# Fitting a nanobody to bacterial ribosome silencing factor

How can a binder cover greasy side chains while also satisfying the charged groups beside them? This site on bacterial ribosome silencing factor poses that problem: tryptophan, methionine and isoleucine lie close to aspartate and arginine, which are costly to bury without a partner.

Target sequence: MTDLSLQPYIDSIVSLLDEKKVEDIRTYFVAETSWMTDYVIVSTIKNSVHAKSVLVQLEQFFHKMDKSDVVYSHPRVTGDPNSGWIILDANSVVVHCLDDDSRNFYNIDALFEKQGNVHYF

Starting nanobody (VHH): QVQLQESGGGLVQAGGSLRLSCAASGTLDRVRAMGWYRQAPGKEREFVAAITNLGRIKYADSVKGRFTISRDNAKNTVYLQMNSLKPEDTAVYYCAVDTYLALTENDASYWGQGTQVTVSS

This is the structural model for those sequences.
């Protein structure tokens, strides 16, 4: 792998998600097959209240990071807590938070397993 | 669900310039990257350039320093400024869009119809 300097960031995000009781957290290293990002984190949220809490915590986490062209301190957020699927795009790290129904419907883990190395947590 | 409208192709002398445009419409909330591929007669389609909604850019080695990709997120439009054109740049240029869900059965990359660029000696 060409650049593993992001692993401490990934570990911190996974720890945050685990503390917030987010489930089935999977990390995919995709830099060798995708030019668009280096890491994708996929996780399962329980409901809209849980999603809102997780979104706030993730935004606060990124906002505290040193400003960087690699991991943005103000990620682009797509979706909303009521939609069952939120994406936080911090450039070299993309975090997906989906409810169980959406995660199964889109089969999103299969996509990233094909594209990159799998980091089990 | 995504429609792409390309413009700006044509005939130009070697050393000249062209600017391609591609406007995206439809369901755009999950669009992450827009870019360009090209296909010369008898050759495989090849990557030219792409840009994410956060400004991460990649160029093919063959066009670095001569082509510039840019994006107007408000207009959902990507531009390819092609300078110092060579006869080898002659091809059909295709606009392409990738979503966060590219490669799933339910959502895939989208392609424009293509616009011809012809560079004469």
């Amino acid at each position: 792998m060409t650049d593993l300097s992001l692993q401490p960031y990934i570990d911190s995000i996974v720890s945050l998600l685990d503390e917030k009781k987010v489930e089935d957290i999977r990390t995919y290293f995709v830099a060798e097959t995708s030019w668009m990002t280096d890491y994708v984190i996929v996780s399962t949220i329980k409901n809209s209240v849980h999603a809102k809490s997780v979104l706030v915590q993730l935004e606060q986490f990124f906002h505290k990071m040193d400003k960087s062209d690699v991991v943005y301190s103000h990620p682009r957020v797509t979706g909303d807590p009521n939609s069952g699927w939120i994406i936080l795009d911090a450039n070299s790290v993309v975090v997906h938070c989906l409810d169980d129904d959406s995660r199964n419907f889109y089969n999103i883990d299969a996509l990233f397993e094909k594209q990159g190395n799998v980091h089990y947590f | 669900q995504v429609q792409l409208q390309e413009s700006g192709g044509g005939l130009v002398q070697a050393g000249g310039s062209l600017r391609l445009s591609c406007a995206a419409s439809g369901t755009l909330d999950r669009v992450r990257a827009m870019g360009w591929y090209r296909q010369a007669p008898g050759k495989e389609r090849e990557f030219v350039a792409a840009i994410t909604n956060l400004g991460r850019i990649k160029y093919a080695d063959s066009v670095k320093g001569r082509f510039t990709i840019s994006r107007d997120n408000a207009k959902n439009t990507v531009y390819l400024q092609m300078n110092s054109l060579k006869p080898e740049d002659t091809a059909v240029y295709y606009c392409a869009v990738d979503t966060y869900l590219a490669l799933t059965e339910n959502d895939a990359s989208y392609w424009g119809q293509g616009t011809q660029v012809t560079v004469s000696s």

Numbering runs sequentially along each chain, without an antibody scheme. The binder's loops, CDR1, CDR2 and CDR3, meet a target loop bearing W35 and M36, strands bearing R76, W85, I87 and D89, and helical residues I108 and L111. None of these binders was made or tested, so every structure and binding effect is a prediction. Each mutant is compared with the working design, the best so far.

## Mutant 1

Q: If R to N at position 32 and L to G at position 54 are the only differences, does binding stay the same?

A: No, it is predicted to increase. In CDR1, R32 forms a salt bridge with target D89 and hydrogen bonds to the target backbone at M36 and N91, whereas N32 only grazes the surface. In CDR2, G54 keeps a backbone hydrogen bond to target Y72 but sheds leucine's packing. Lost contacts do not explain a gain, though relief of crowding is possible. Both substitutions enter the working design.

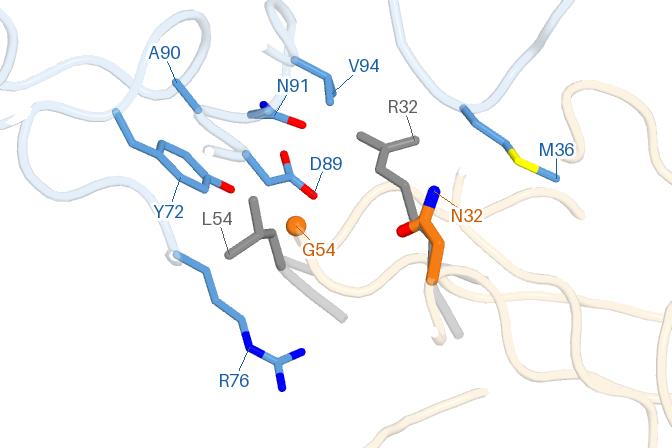
L to G at 54 and R to N at 32, with old side chains gray, new ones orange, and target residues including M36, Y72 and D89 blue. These views use one predicted model apiece and draw its polar contacts as dashes; some don't hold up in repeat predictions, and the text doesn't count them.

## Mutant 2

Q: Are N to D at position 32 and Y to V at position 100 a help, a hindrance, or neither?

A: A large predicted hindrance. In CDR3, Y100 lies against target I87 and V94 and hydrogen bonds to target D89. Valine lacks that reach and hydroxyl, while D32 could repel the same aspartate. These are inferences, since the mutant cannot be placed reliably. Neither substitution is kept.

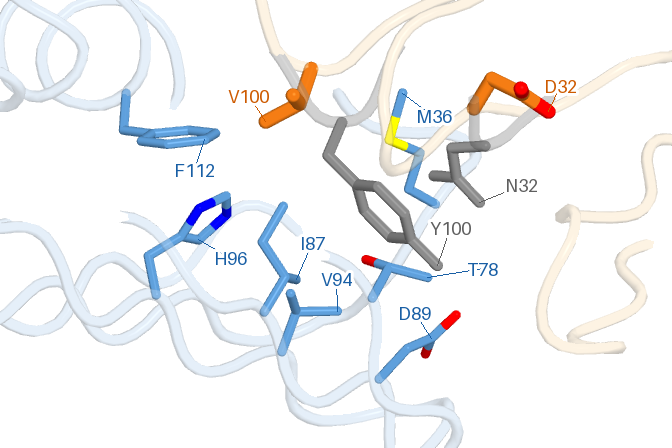
Y to V at 100 and N to D at 32, with target M36, I87, D89 and V94.

## Mutant 3

Q: Suppose G to A at position 54 and R to S at position 56 are introduced. What happens to binding?

A: It is expected to weaken sharply. Binder R56 lies along target W35, M36 and T37, pairs with target D38, and makes several hydrogen bonds. Short, neutral serine probably cannot replace this network, but the modelled complex is uncertain and the added methyl at 54 may contribute. The working design stands.

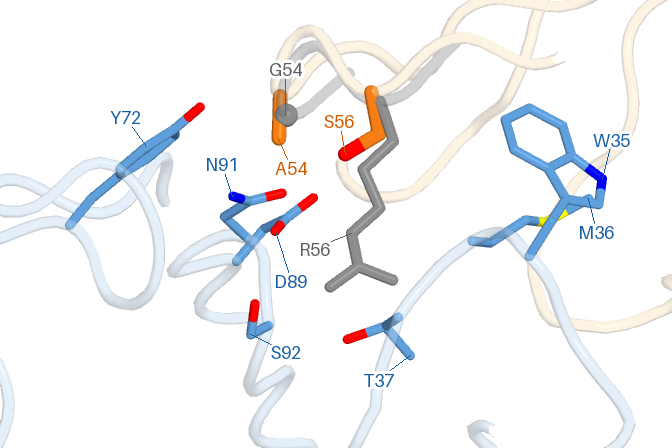
R to S at 56 and G to A at 54, laid onto the earlier pose, with target W35, M36, N91 and S92.

## Mutant 4

Q: Plainly, do A to W at position 50 and Y to N at position 100 help or harm?

A: They greatly harm predicted binding. Small A50 sits against target W35, whereas W50 meets target M36, and binder T52 and R56 lose their packing on W35. N100 contacts target W85 and H96 in place of tyrosine's partners. Despite some new contacts, bulk at one position and lost reach at the other may distort the fit. Both are dropped.

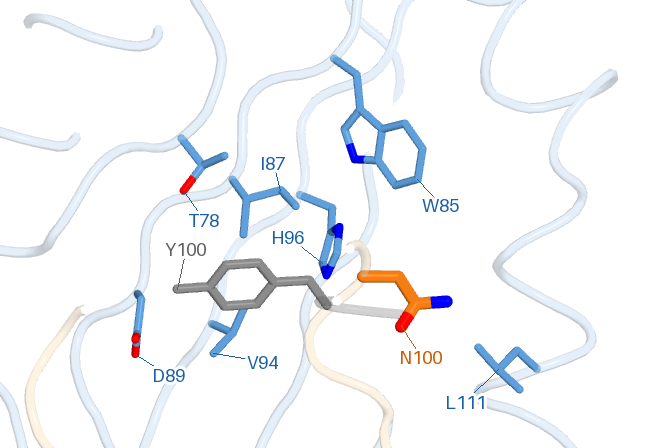
Y to N at 100, with target W85, I87, D89 and H96.

## Mutant 5

Q: With Y to T at position 100 and L to Y at position 103, does binding remain the same?

A: No, it is predicted to fall steeply. In CDR3, L103 nestles against target V30, S34, F112 and Q115. Tyrosine may fit poorly there, and threonine at 100 is probably too short to reach target D89. No dependable structure emerges to check either idea, and neither change is retained.

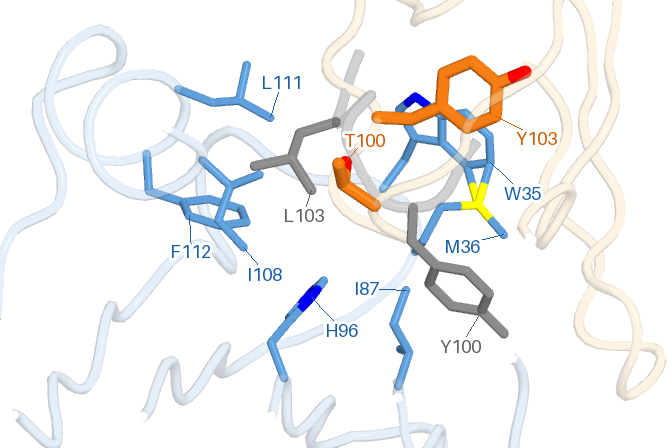
L to Y at 103 and Y to T at 100, with target I87, L111 and F112.

## Mutant 6

Q: What is your verdict on R to F at position 30 and I to V at position 51: help, hindrance, or neither?

A: A predicted help. R30 rests only on target W85, while F30 spreads across target T78, G79, W85 and I87. A neutral ring plausibly suits this largely nonpolar patch. Position 51 skims target W35 either way, and binder R56 loses its hydrogen bond to that residue's backbone. The gain belongs to the pair, and both carry forward.

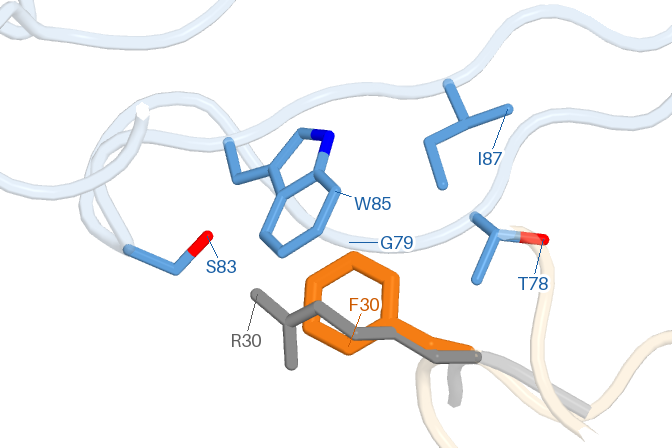
R to F at 30, with target T78, G79, W85 and I87.

## Mutant 7

Q: Suppose the binder receives Y to F at position 100 and L to H at position 101. What follows?

A: Predicted binding weakens greatly. Phenylalanine lacks the hydroxyl that bonds to target D89, and histidine brings polarity where L101 meets target W85, Y106, I108 and L111. Either could be costly, but the mutant's placement is too uncertain to tell. Both are discarded.

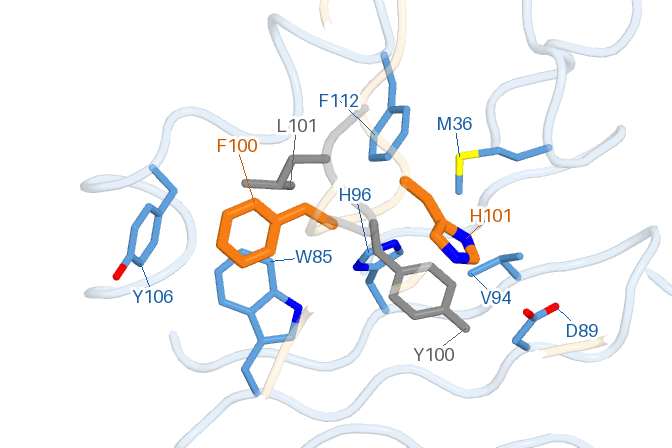
Y to F at 100 and L to H at 101, with target W85, D89 and Y106.

## Mutant 8

Q: Do A to I at position 50 and T to P at position 52 help or harm?

A: They severely harm computed binding. Both original residues touch target W35, and T52 also touches target M36. Isoleucine may crowd the tryptophan and proline may bend CDR2, though no trustworthy arrangement is found to confirm this. The working design is unchanged.

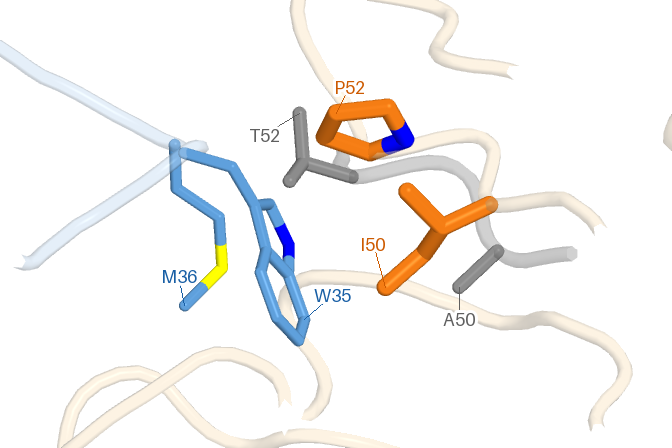
T to P at 52 and A to I at 50, with target W35 and M36.

## Mutant 9

Q: If F to N at position 30 and G to R at position 54 are the only changes, is binding unaffected?

A: No, a large decrease is predicted. N30 scarcely reaches target W85 and I87, which phenylalanine covers. R54 adds packing against target Y72, R76, D89 and N91, but binder N53 loses its backbone hydrogen bond to R76. Lost nonpolar cover and adjacent positive charges may both matter. Neither substitution stays.

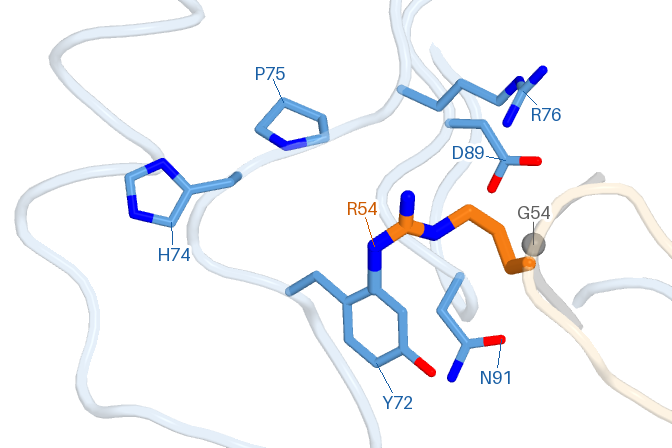
G to R at 54, with target Y72, R76, D89 and N91.

## Mutant 10

Q: Is D to W at position 98 a help, a hindrance, or neither?

A: A help to predicted binding. In CDR3, D98 has no consistent target partner, whereas W98 presses against target M36. Binder N32 and A102 now meet that methionine too. The broad ring probably helps enclose its flexible, greasy side chain. W98 joins the working design.

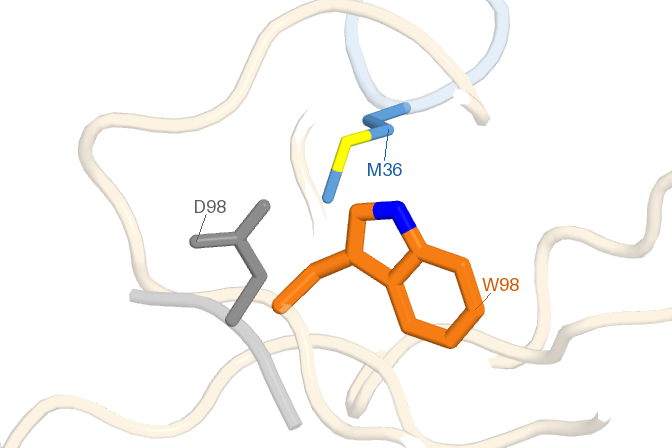
D to W at 98, with target M36.

## Mutant 11

Q: Suppose F to I at position 30 accompanies V to I at position 51. What happens?

A: Little change is expected. I30 keeps contact with target W85 and I87 while losing G79, which suggests that an aliphatic group can serve here. Position 51 remains at the fringe of target W35. The working design keeps F30 and V51.

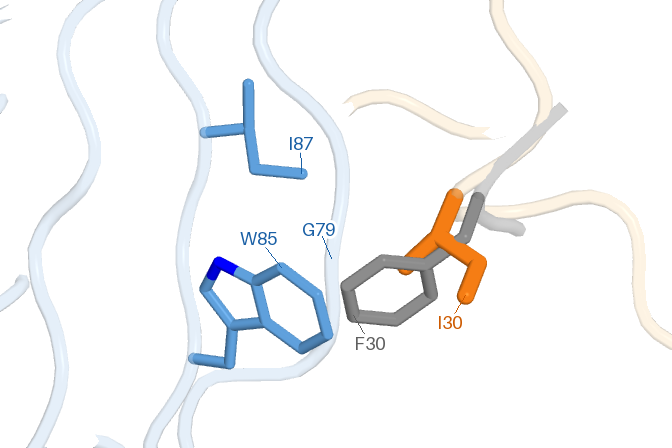
F to I at 30, with target G79, W85 and I87.

## Mutant 12

Q: Put simply, does L to A at position 101 help or harm?

A: Neither, really, in the prediction. Leucine lies against target W85, I108 and L111, while alanine merely brushes target L111 and F112. Leucine's packing therefore seems dispensable, a reminder that a visible contact need not contribute much. L101 stays.

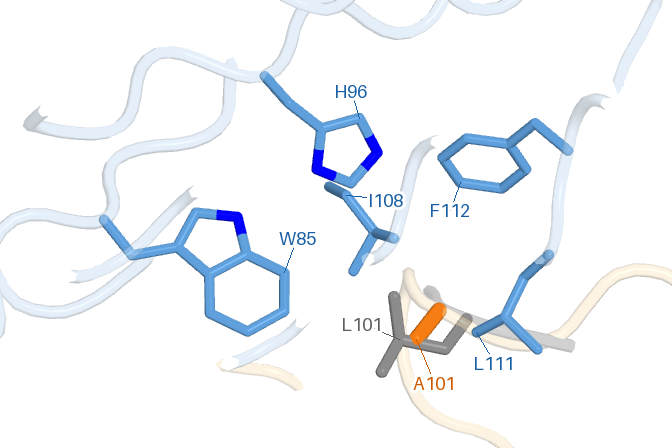
L to A at 101, with target W85, I108, L111 and F112.

## Mutant 13

Q: If F to I at position 30 is the sole difference, does binding remain the same?

A: Yes, predicted binding is about the same. Isoleucine again covers target W85 and I87 without reaching G79. Seen alone, this substitution suggests that nonpolar cover matters more than aromaticity. F30 remains.

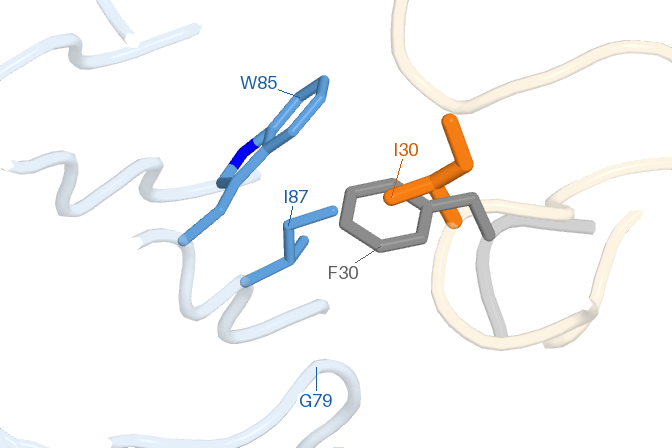
F to I at 30, beside target G79, W85 and I87.

## Mutant 14

Q: How do you judge G to E at position 54: help, hindrance, or neither?

A: Neither, as modelled. Glycine now makes only glancing contact, while glutamate meets target Y72 and N91 and forms a salt bridge with target R76. It also approaches negatively charged target D89, so attraction and repulsion may cancel. G54 is retained.

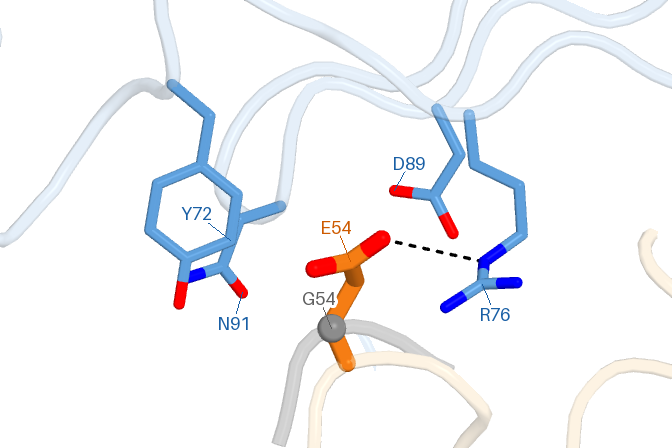
G to E at 54, with target Y72, R76, D89 and N91.

## Mutant 15

Q: Suppose V to I at position 51 and A to P at position 108 are introduced. How does binding respond?

A: It is predicted to change little. Binder position 51 still skims target W35, and binder position 108 has no steady partner before or after. Elsewhere, binder E105 gains a hydrogen bond to target W35 while some packing on target M36 and S34 disappears, perhaps an even trade. Neither substitution is adopted.

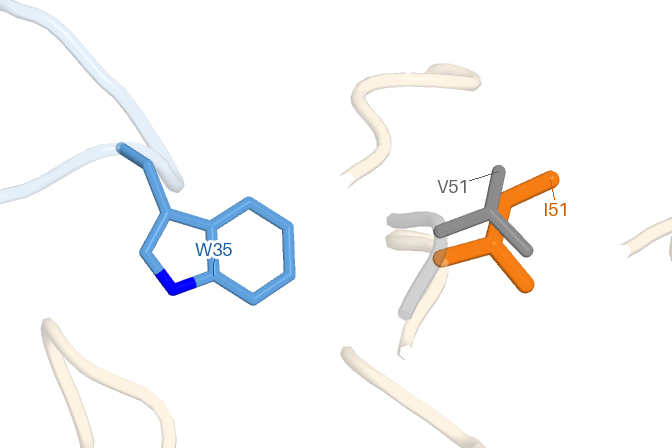
V to I at 51, with target W35.

## Mutant 16

Q: Does L to I at position 101 help or harm?

A: Neither, by prediction. Isoleucine retains contact with target W85 and L111 but loses I108. As with alanine, this position appears tolerant of different nonpolar shapes. The working design keeps leucine.

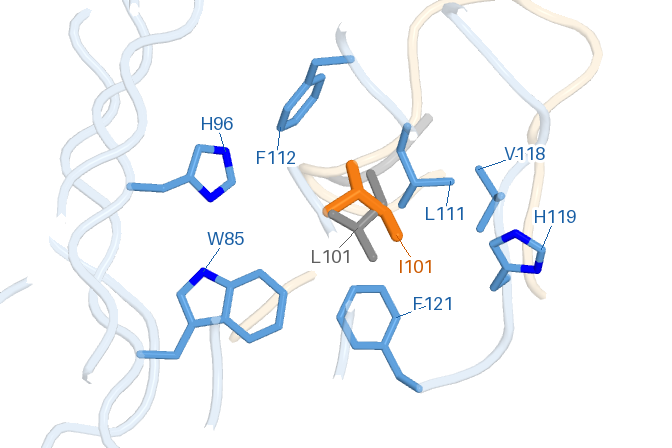
L to I at 101, with target W85, H96, L111 and F112.

## The resulting design

The best design is mutant 10, predicted to bind far better than the start. It carries R to F at position 30, R to N at 32, I to V at 51, L to G at 54 and D to W at 98.

Final sequence: QVQLQESGGGLVQAGGSLRLSCAASGTLDFVNAMGWYRQAPGKEREFVAAVTNGGRIKYADSVKGRFTISRDNAKNTVYLQMNSLKPEDTAVYYCAVWTYLALTENDASYWGQGTQVTVSS

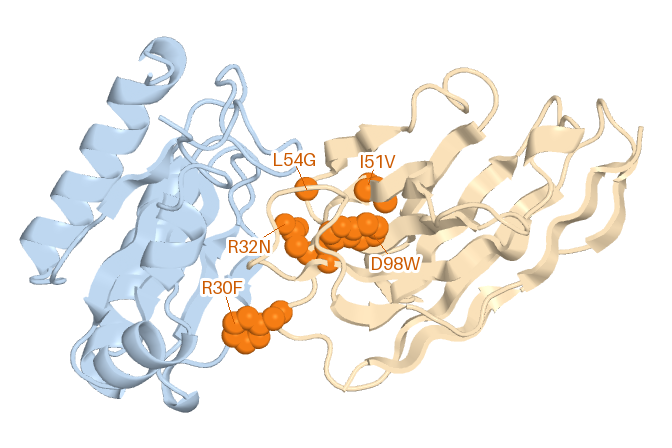
The whole final complex, with the target pale blue, the binder pale orange, and side chains that differ from the start as orange spheres.

## What this target wants

The predictions favor nonpolar cover on two patches: phenylalanine or isoleucine at binder position 30 over target W85 and I87, and tryptophan at 98 against target M36. They also favor keeping compact A50 and T52 beside target W35, R56 paired with target D38, Y100 bonded to target D89, and L103 against target V30 and F112. Support for these retained residues is less direct, because each is replaced only alongside another substitution.

Binder position 101 accepts leucine, isoleucine or alanine, and position 54 accepts glycine or glutamate. The predictions disfavor combinations that remove Y100 or R56, enlarge A50, or pair a small polar residue at 30 with arginine at 54.